# Designing a nanobody against the toxin RelE

The target is the addiction module toxin RelE from the Microgenomates group.

Target sequence: MYEIILSPLAVKRYKRIGTKEQPKADRKIESLSNNPFIGKALSGEYKGRFSLRAWPLRIIYTIDREAQTVTIITINYRGSVYKN

Starting nanobody, numbered straight along the chain rather than by an antibody scheme: QVQLQESGGGLVQAGGSLRLSCATSTHISDFHTFAWFRQAPGKEREFVAVLRIITGRTDYANSVKNRFTISRDNAKNTVYLQMNSLKPEDTAVYYCAAASVPPFTRRPEYFDNWGQGTQVTVSS

This is the structural model for those sequences.
């Protein structure tokens, strides 16, 4: 099973998720411990990252197979085009 | 700074009960997760129970399942551990811990706030 770690950015973004969405995000993230490859592999400048949908949220993460860890990079509401 | 303060420890005969309390200096809804850990002399700190604040979901170490119950009182900003059918093996310092985001493991290093601990001693 994979150990799941939140990046500092993911911690910051998690705290901004509404309480309605937090349980859904938790359940989706927890599922990565059994199979981290259920997300969509990203390409281009995001190569090496994966995207997992938890509508209305999108979870971006990386996999380290050797360390058996999943790192949650960020969590965003879908369709968010602005940062800051 | 968030402070956690345990109370309710003491000496009890095997088969007895105790209720531990963990008072927080802030609203308990500021946290995602509370847990109880314990540490016996010469052993590593081990997981006992966990409570997810939003969902109310709980989970327990196998060694305490059906004997211990984690709960909360939002108005008092307090988390509890009700310990029933106590055994000498339950003798330990009990720690309250909290996390502001989910720890997706039961490992102590993923909890970012800790109390000072309260001693529970179970005599045979």
């Amino acid at each position: 099973m994979y150990e799941i770690i939140l990046s500092p950015l993911a911690v910051k973004r998690y705290k901004r998720i509404g309480t309605k969405e937090q349980p859904k995000a938790d359940r989706k993230i927890e599922s990565l411990s059994n199979n981290p490859f259920i997300g969509k592999a990203l390409s281009g400048e995001y190569k090496g990252r994966f995207s997992l949908r938890a509508w209305p949220l999108r979870i971006i993460y990386t996999i380290d197979r050797e360390a058996q860890t999943v790192t949650i990079i960020t969590i965003n509401y879908r369709g968010s085009v602005y940062k800051n | 700074q968030v402070q956690l303060q345990e109370s309710g420890g003491g000496l009890v005969q095997a088969g007895g009960s105790l209720r531990l309390s963990c008072a927080t200096s802030t609203h308990i809804s500021d946290f995602h997760t509370f847990a109880w850990f314990r540490q016996a002399p010469g052993k590593e700190r081990e997981f006992v129970a966990v409570l997810r604040i939003i969902t109310g979901r709980t989970d327990y170490a196998n060694s305490v399942k059906n004997r211990f119950t984690i709960s909360r009182d939002n108005a008092k900003n307090t988390v509890y551990l009700q310990m029933n059918s106590l055994k000498p093996e339950d003798t330990a310092v009990y720690y309250c811990a909290a996390a502001s985001v989910p720890p997706f493991t039961r490992r102590p290093e993923y909890f970012d706030n800790w109390g000072q601990g309260t001693q529970v001693t179970v005599s045979s």

Every structure and every verdict on binding below comes from computation, not from a laboratory measurement.

## CDR2 and the tip of CDR3

The first mutant is R52I, made in the starting design. Binding to the target under R52I is predicted to be impaired. Position 52 is in CDR2, where the binder's Arg52 forms salt bridges with two acidic residues on the target's helices, Asp26 and Glu30. With isoleucine there, the model no longer settles on a trustworthy placement for the side chain. The likely reason is charge: isoleucine has none to offer two acids. The starting design remains the best so far.

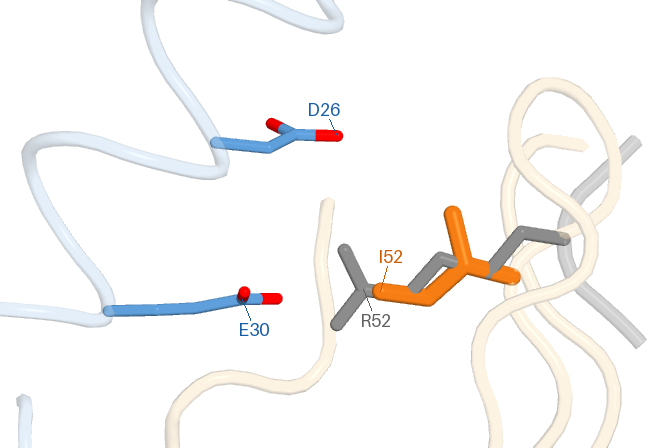
Close-up of R52I, with the old side chain in gray, the new one in orange and the target's Asp26 and Glu30 in blue. Only one of the repeated predictions is pictured each time, with dashes for its possible hydrogen bonds; the text counts only contacts that most of the models share.

The next mutant moves to CDR3 with P102W. P102W on the target: a probable impairment. In the starting design, the binder's Pro102 rests against Tyr14, an aromatic residue on a target helix. Tryptophan is also hydrophobic and could in principle stack on a tyrosine, but the model can't place it with any confidence. Its size is a plausible culprit, since it is far bulkier than proline. The starting design is still the one to beat.

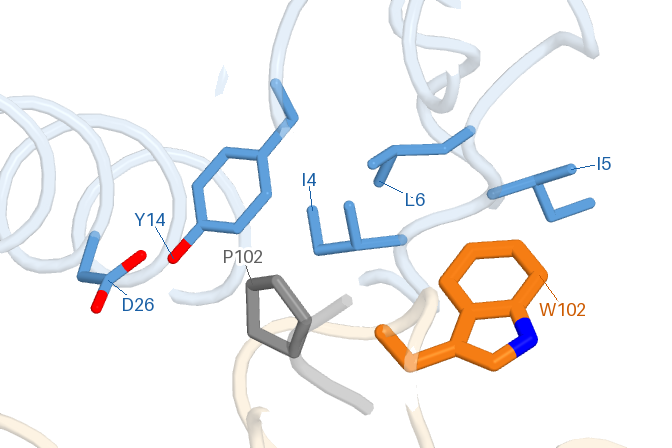
Close-up of P102W, with the target's Ile4, Ile5, Leu6, Tyr14 and Asp26.

One residue back along CDR3 comes V101L. Under V101L, binding to the target is predicted to be worse. The binder's Val101 nestles against Val11, Tyr14 and the carbon chain of Lys15, all on the target's helical face. Leucine is just as greasy and only slightly larger, yet its position in the model is uncertain. Perhaps there is little spare room here, though the contacts alone can't settle that. The mutation is dropped.

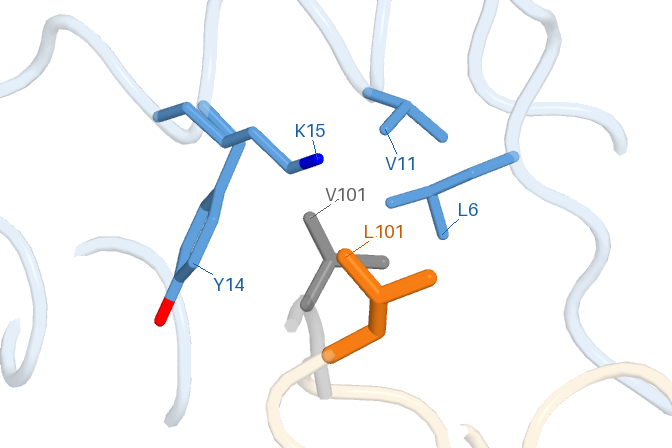
Close-up of V101L, with the target's Leu6, Val11, Tyr14 and Lys15.

Back at position 102, the mutation is P102L. Once P102L is in the sequence, affinity will probably be lower. The contact at stake is again the one between the binder's Pro102 and the target's Tyr14, and again the replacement has no dependable placement in the model. Leucine is hydrophobic, so lost greasiness is an unlikely explanation. It is, however, larger and more flexible than proline, which may matter more. The starting design carries on unchanged.

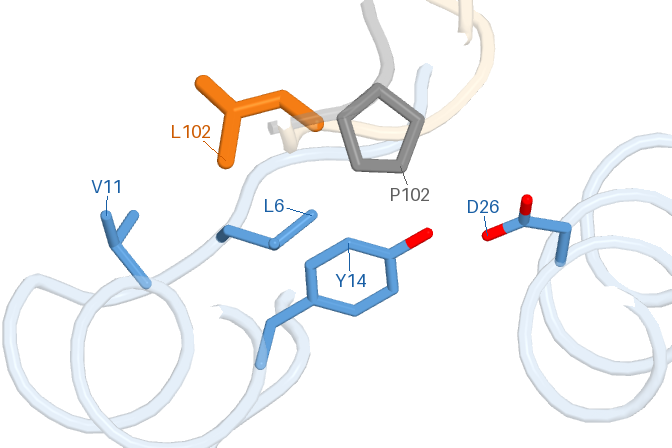
Close-up of P102L in the starting design, with the target's Leu6, Val11, Tyr14 and Asp26.

## CDR1 and the far end of CDR3

In CDR1, the mutation is H32R. Swapped into the best design so far, the H32R change is predicted to boost binding to the target. The binder's His32 hydrogen-bonds to Tyr14 and Asp26 and also lies against Tyr14. Arg32 gives up those contacts for a hydrogen bond to Gln22 on the target, while Ile54 in the binder's CDR2 gains a contact with Pro23. That is a trade more than a simple gain, so the contact list explains the result only in part. A long, charged side chain may simply suit this polar patch. H32R is kept, and the design carrying Arg32 becomes the best so far.

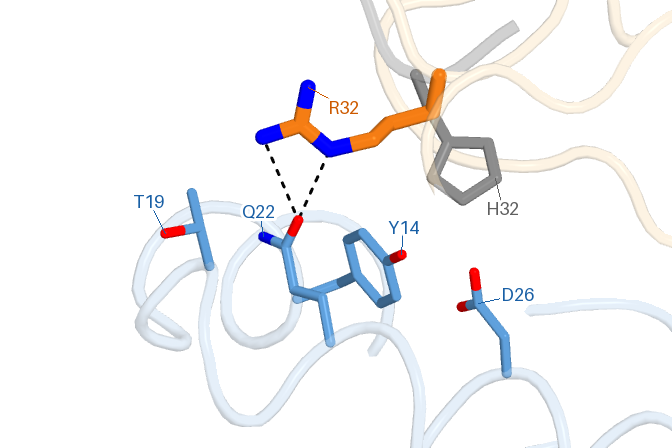
Close-up of H32R, with the target's Tyr14, Thr19, Gln22 and Asp26.

Near the end of CDR3, the next mutant is Y110N, built on the Arg32 design. The binder bearing Y110N is expected to stick to the target worse than the best design so far. The binder's Tyr110 covers Ile5, a hydrophobic residue on a target strand. Asn110 loses that contact and does no more than graze Glu3. Arg32 picks up a contact with Tyr14, but this evidently doesn't compensate. Swapping a large aromatic ring for a small polar group probably leaves Ile5 poorly covered. Tyr110 stays.

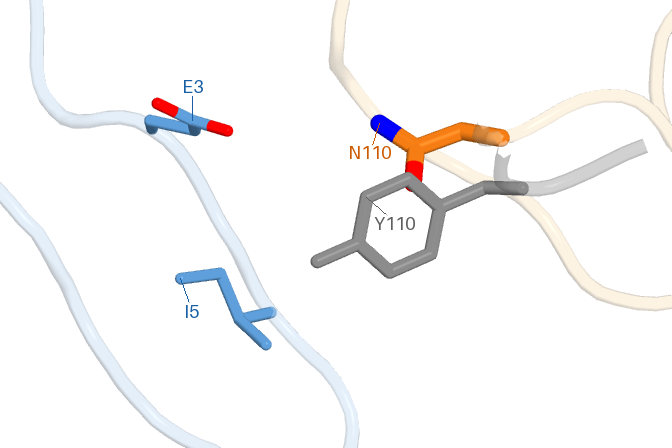
Close-up of Y110N, with the target's Glu3 and Ile5.

## Positions 102 and 32

P102Y brings another aromatic residue to the CDR3 tip. Binding to the target under P102Y is predicted to be severely impaired. As before, the binder's Pro102 sits against the target's Tyr14, and the tyrosine that replaces it has no reliable pose. Tryptophan, leucine and tyrosine have now all been modelled here, and all rank below proline. What they share is a larger side chain than proline's, so a compact residue seems to be what fits. The Arg32 design remains the best.

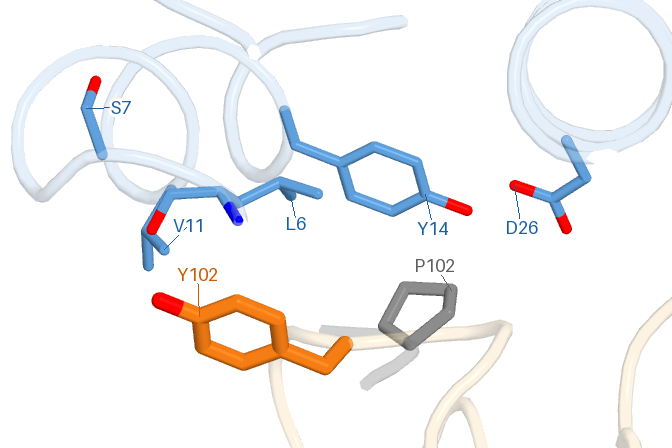
Close-up of P102Y, the mutant laid onto the earlier design's pose, with the target's Leu6, Ser7, Val11, Tyr14 and Asp26.

The CDR1 position is changed again with R32L. R32L on the target: a probable impairment, and a large one. The binder's Arg32 holds a hydrogen bond to the target's Gln22. Leucine can't make one through its side chain, and the model finds no confident position for it. Putting a greasy group where the neighbor is polar is the likely fault. Arg32 is retained.

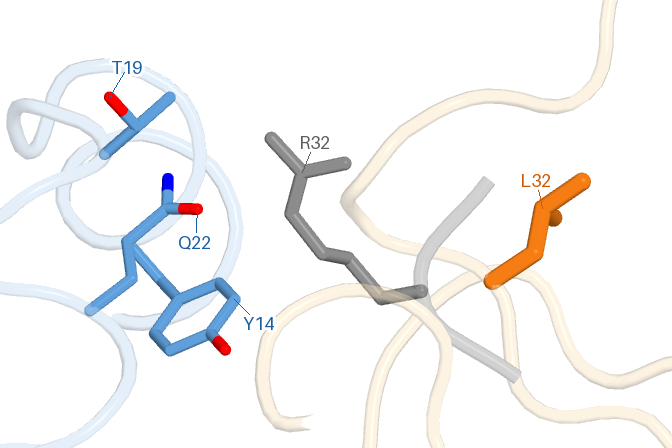
Close-up of R32L, with the target's Tyr14, Thr19 and Gln22.

P102L then returns, this time in the design that carries Arg32. Under P102L, binding to the target is predicted to be far worse. In the starting design the same mutation was a plain loss, and here the loss is large. The contact given up is the same one, between the binder's Pro102 and the target's Tyr14, and Leu102 once more lacks a convincing pose. The contacts don't show why the penalty grows with Arg32 present. Proline keeps its place.

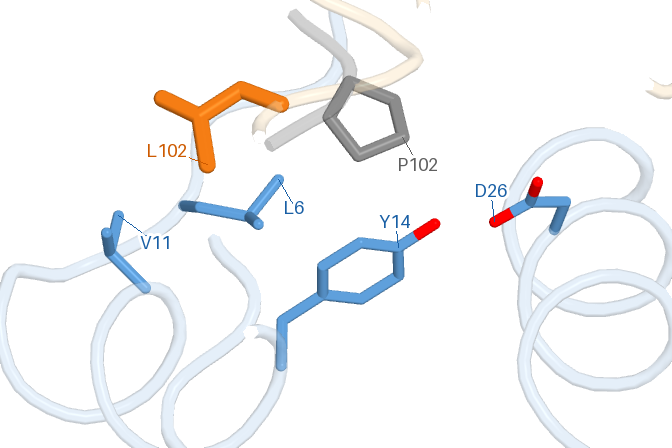
Close-up of P102L in the design carrying Arg32, with the target's Leu6, Val11, Tyr14 and Asp26.

R32A strips the CDR1 side chain back to almost nothing. Once R32A is in the sequence, affinity will probably be lower. The hydrogen bond from the binder's Arg32 to the target's Gln22 disappears, and Ala32 makes no lasting contact with the target. Thr55 in CDR2 gains a contact with Pro23, which isn't enough to rescue the ranking. Alanine is simply too short and too nonpolar to replace what arginine does. The Arg32 design is still the best so far.

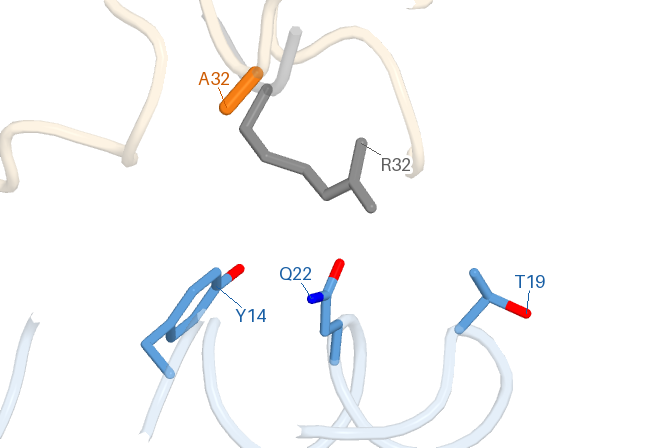
Close-up of R32A, with the target's Tyr14, Thr19 and Gln22.

## The middle of CDR3

At the center of CDR3, the mutation is F104L. Swapped into the best design so far, the F104L change is predicted to boost binding to the target. The binder's Phe104 spreads over Ile4, Leu6, Asp26, Ile29 and Glu30, touching both strand and helix. Leu104 keeps only Ile4, adding a hydrogen bond between the two backbones. Around it, Arg32 now lies against Tyr14, Thr55 against Glu30 and Val101 against Leu6. One reading is that a smaller hydrophobic residue lets its neighbors sit closer, though that remains a guess. F104L is kept, so the best design now carries Arg32 and Leu104.

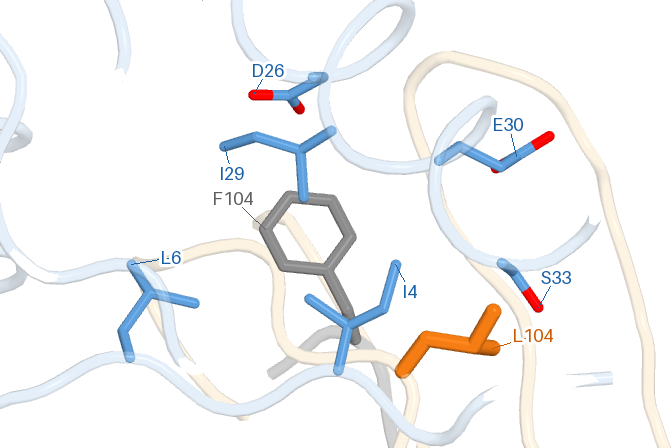
Close-up of F104L, with the target's Ile4, Leu6, Asp26, Ile29, Glu30 and Ser33.

## CDR2 over the helices

T55Y places a large aromatic residue in CDR2. The binder bearing T55Y is expected to stick to the target far worse than the best design so far. The binder's Thr55 hydrogen-bonds to Glu30 and rests against it. Tyr55 leaves Glu30 and turns to Pro23 and Asp26, with a hydrogen bond to the backbone of Pro23. Some contacts appear elsewhere, including one from Tyr110 to the backbone of Leu6, but Leu104 loses its backbone hydrogen bond with Ile4, Val101 loses Leu6 and Ile54 loses Asp26. The bulk of tyrosine probably disturbs a well-fitted surface. Thr55 stays.

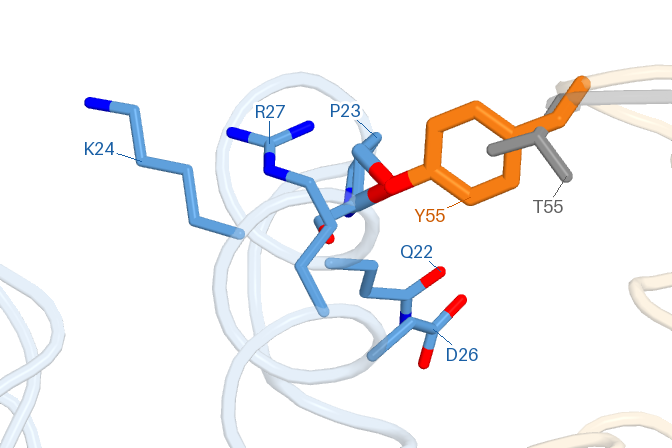
Close-up of T55Y, the old binder laid onto the new pose, with the target's Gln22, Pro23, Lys24, Asp26 and Arg27.

Next door, the mutation is I54T. Binding to the target under I54T is predicted to be severely impaired. The binder's Ile54 packs against Pro23 and Asp26. Thr54 still touches both and even adds a hydrogen bond to Asp26. Elsewhere, however, Arg52 loses its salt bridge with Glu30, and Val101 loses its contact with Lys15. Threonine is smaller and less hydrophobic, which may weaken the fit against Pro23, but the local contacts alone would not foretell so large a drop. Ile54 remains.

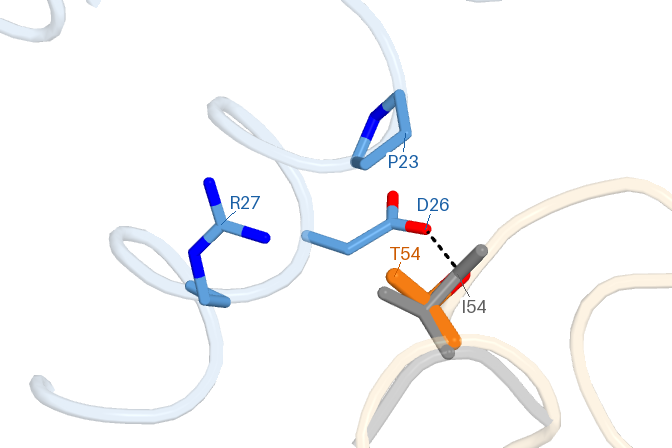
Close-up of I54T, with the target's Pro23, Asp26 and Arg27.

## CDR3 along the target's strand

P103I changes the proline just before Leu104. P103I on the target: a probable improvement, and a large one. The binder's Pro103 makes only glancing contact with Ile4 and Leu6. Ile103 packs properly against Ile5, and Thr105 joins it there, while Arg107 loses its packing against Glu3. The likely gain is hydrophobic, with a greasy side chain now covering a greasy strand residue. P103I is kept, and the best design so far carries Arg32, Ile103 and Leu104.

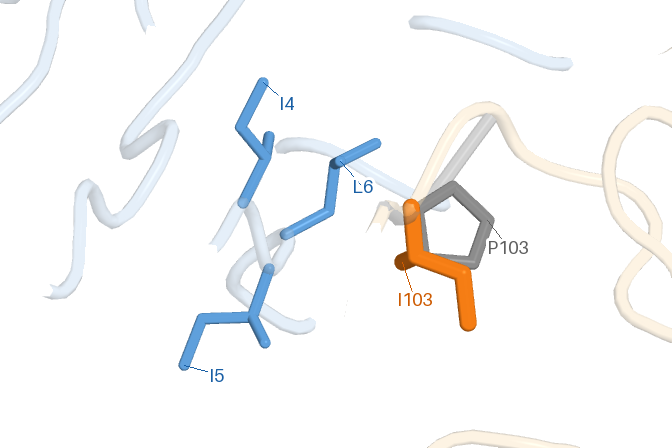
Close-up of P103I, with the target's Ile4, Ile5 and Leu6.

Further along CDR3 is R107K. Under R107K, binding to the target is predicted to be essentially unaffected. The binder's Arg107 makes a salt bridge with Glu3 and a hydrogen bond to Thr69. Lys107 keeps the salt bridge but loses the hydrogen bond, and Thr105 no longer packs against Glu3. Keeping the positive charge opposite Glu3 seems to be what counts. With nothing gained, the design with Arg107 stays in front.

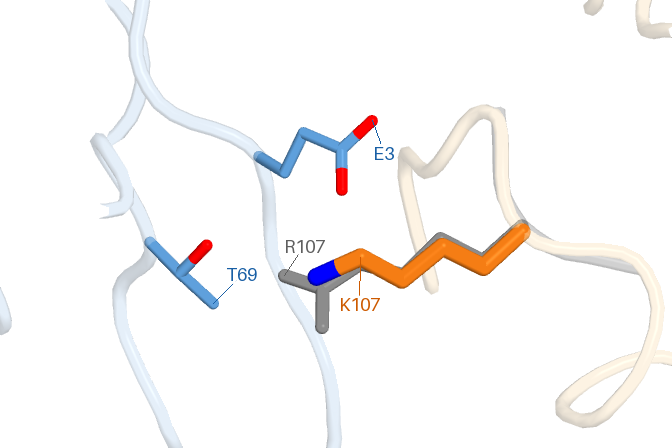
Close-up of R107K, with the target's Glu3 and Thr69.

L104N revisits the center of CDR3. Once L104N is in the sequence, affinity will probably be lower. The listed contacts are the same before and after: the binder's residue 104 shares a backbone hydrogen bond with Ile4 and packs against it. The contacts therefore don't explain the loss. Polarity may, since asparagine is a poor partner for a hydrophobic isoleucine. Leu104 is retained.

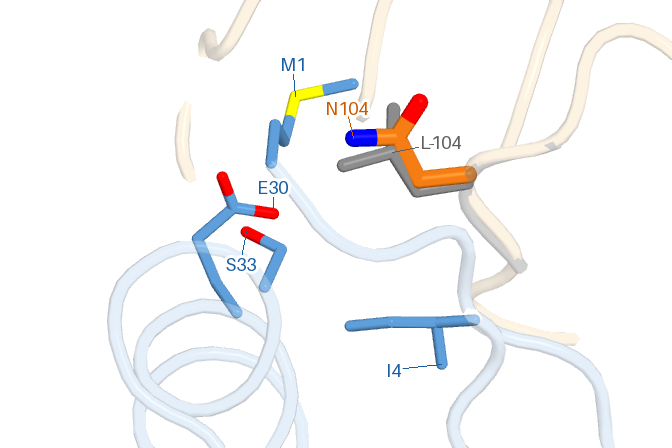
Close-up of L104N, with the target's Met1, Ile4, Glu30 and Ser33.

The best design overall is thus the starting nanobody with H32R + F104L + P103I, predicted to bind far better than the original.

Final design: QVQLQESGGGLVQAGGSLRLSCATSTHISDFRTFAWFRQAPGKEREFVAVLRIITGRTDYANSVKNRFTISRDNAKNTVYLQMNSLKPEDTAVYYCAAASVPILTRRPEYFDNWGQGTQVTVSS

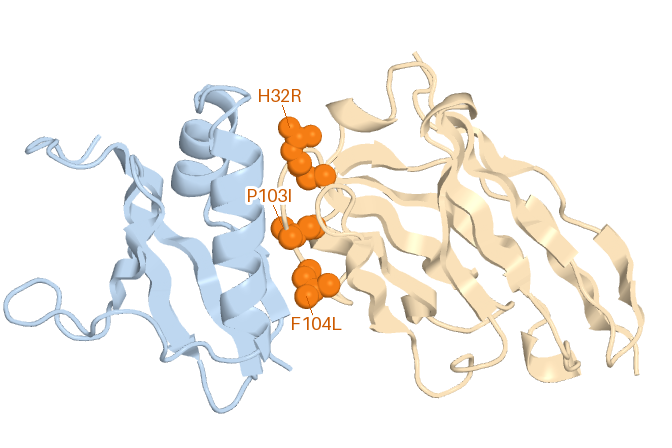
The whole final complex, with the target in pale blue, the binder in pale orange and the side chains that differ from the start, Arg32, Ile103 and Leu104, as orange spheres.

## What this target wants from a binder

The predictions favor a binder that treats RelE as two neighboring surfaces. Over the helices, with their acids Asp26 and Glu30, the binder needs positive charge at position 52, where isoleucine ranks worse. Position 32 favors arginine over histidine, alanine and leucine, with leucine a particularly poor choice. Position 55 favors a small polar threonine over a bulky tyrosine, and position 54 favors isoleucine over threonine, for reasons the contacts only partly show.

At the tip of CDR3, compactness appears to matter. Proline at 102 outranks tryptophan, tyrosine and leucine, and valine at 101 outranks leucine.

Along the strand, hydrophobic side chains suit Ile4 and Ile5: isoleucine at 103, leucine at 104 and tyrosine at 110. Bigger is not always better, as leucine outranks phenylalanine at 104, and polar asparagine ranks lower at both 104 and 110. At 107, opposite Glu3, either arginine or lysine seems to serve, so a positive charge is the feature to preserve.

The things to avoid, then, are extra bulk at 55, 101 and 102, lost charge at 52, and polar replacements over the strand's isoleucines. Each is a lesson from modelled complexes, and only experiment can show whether it holds.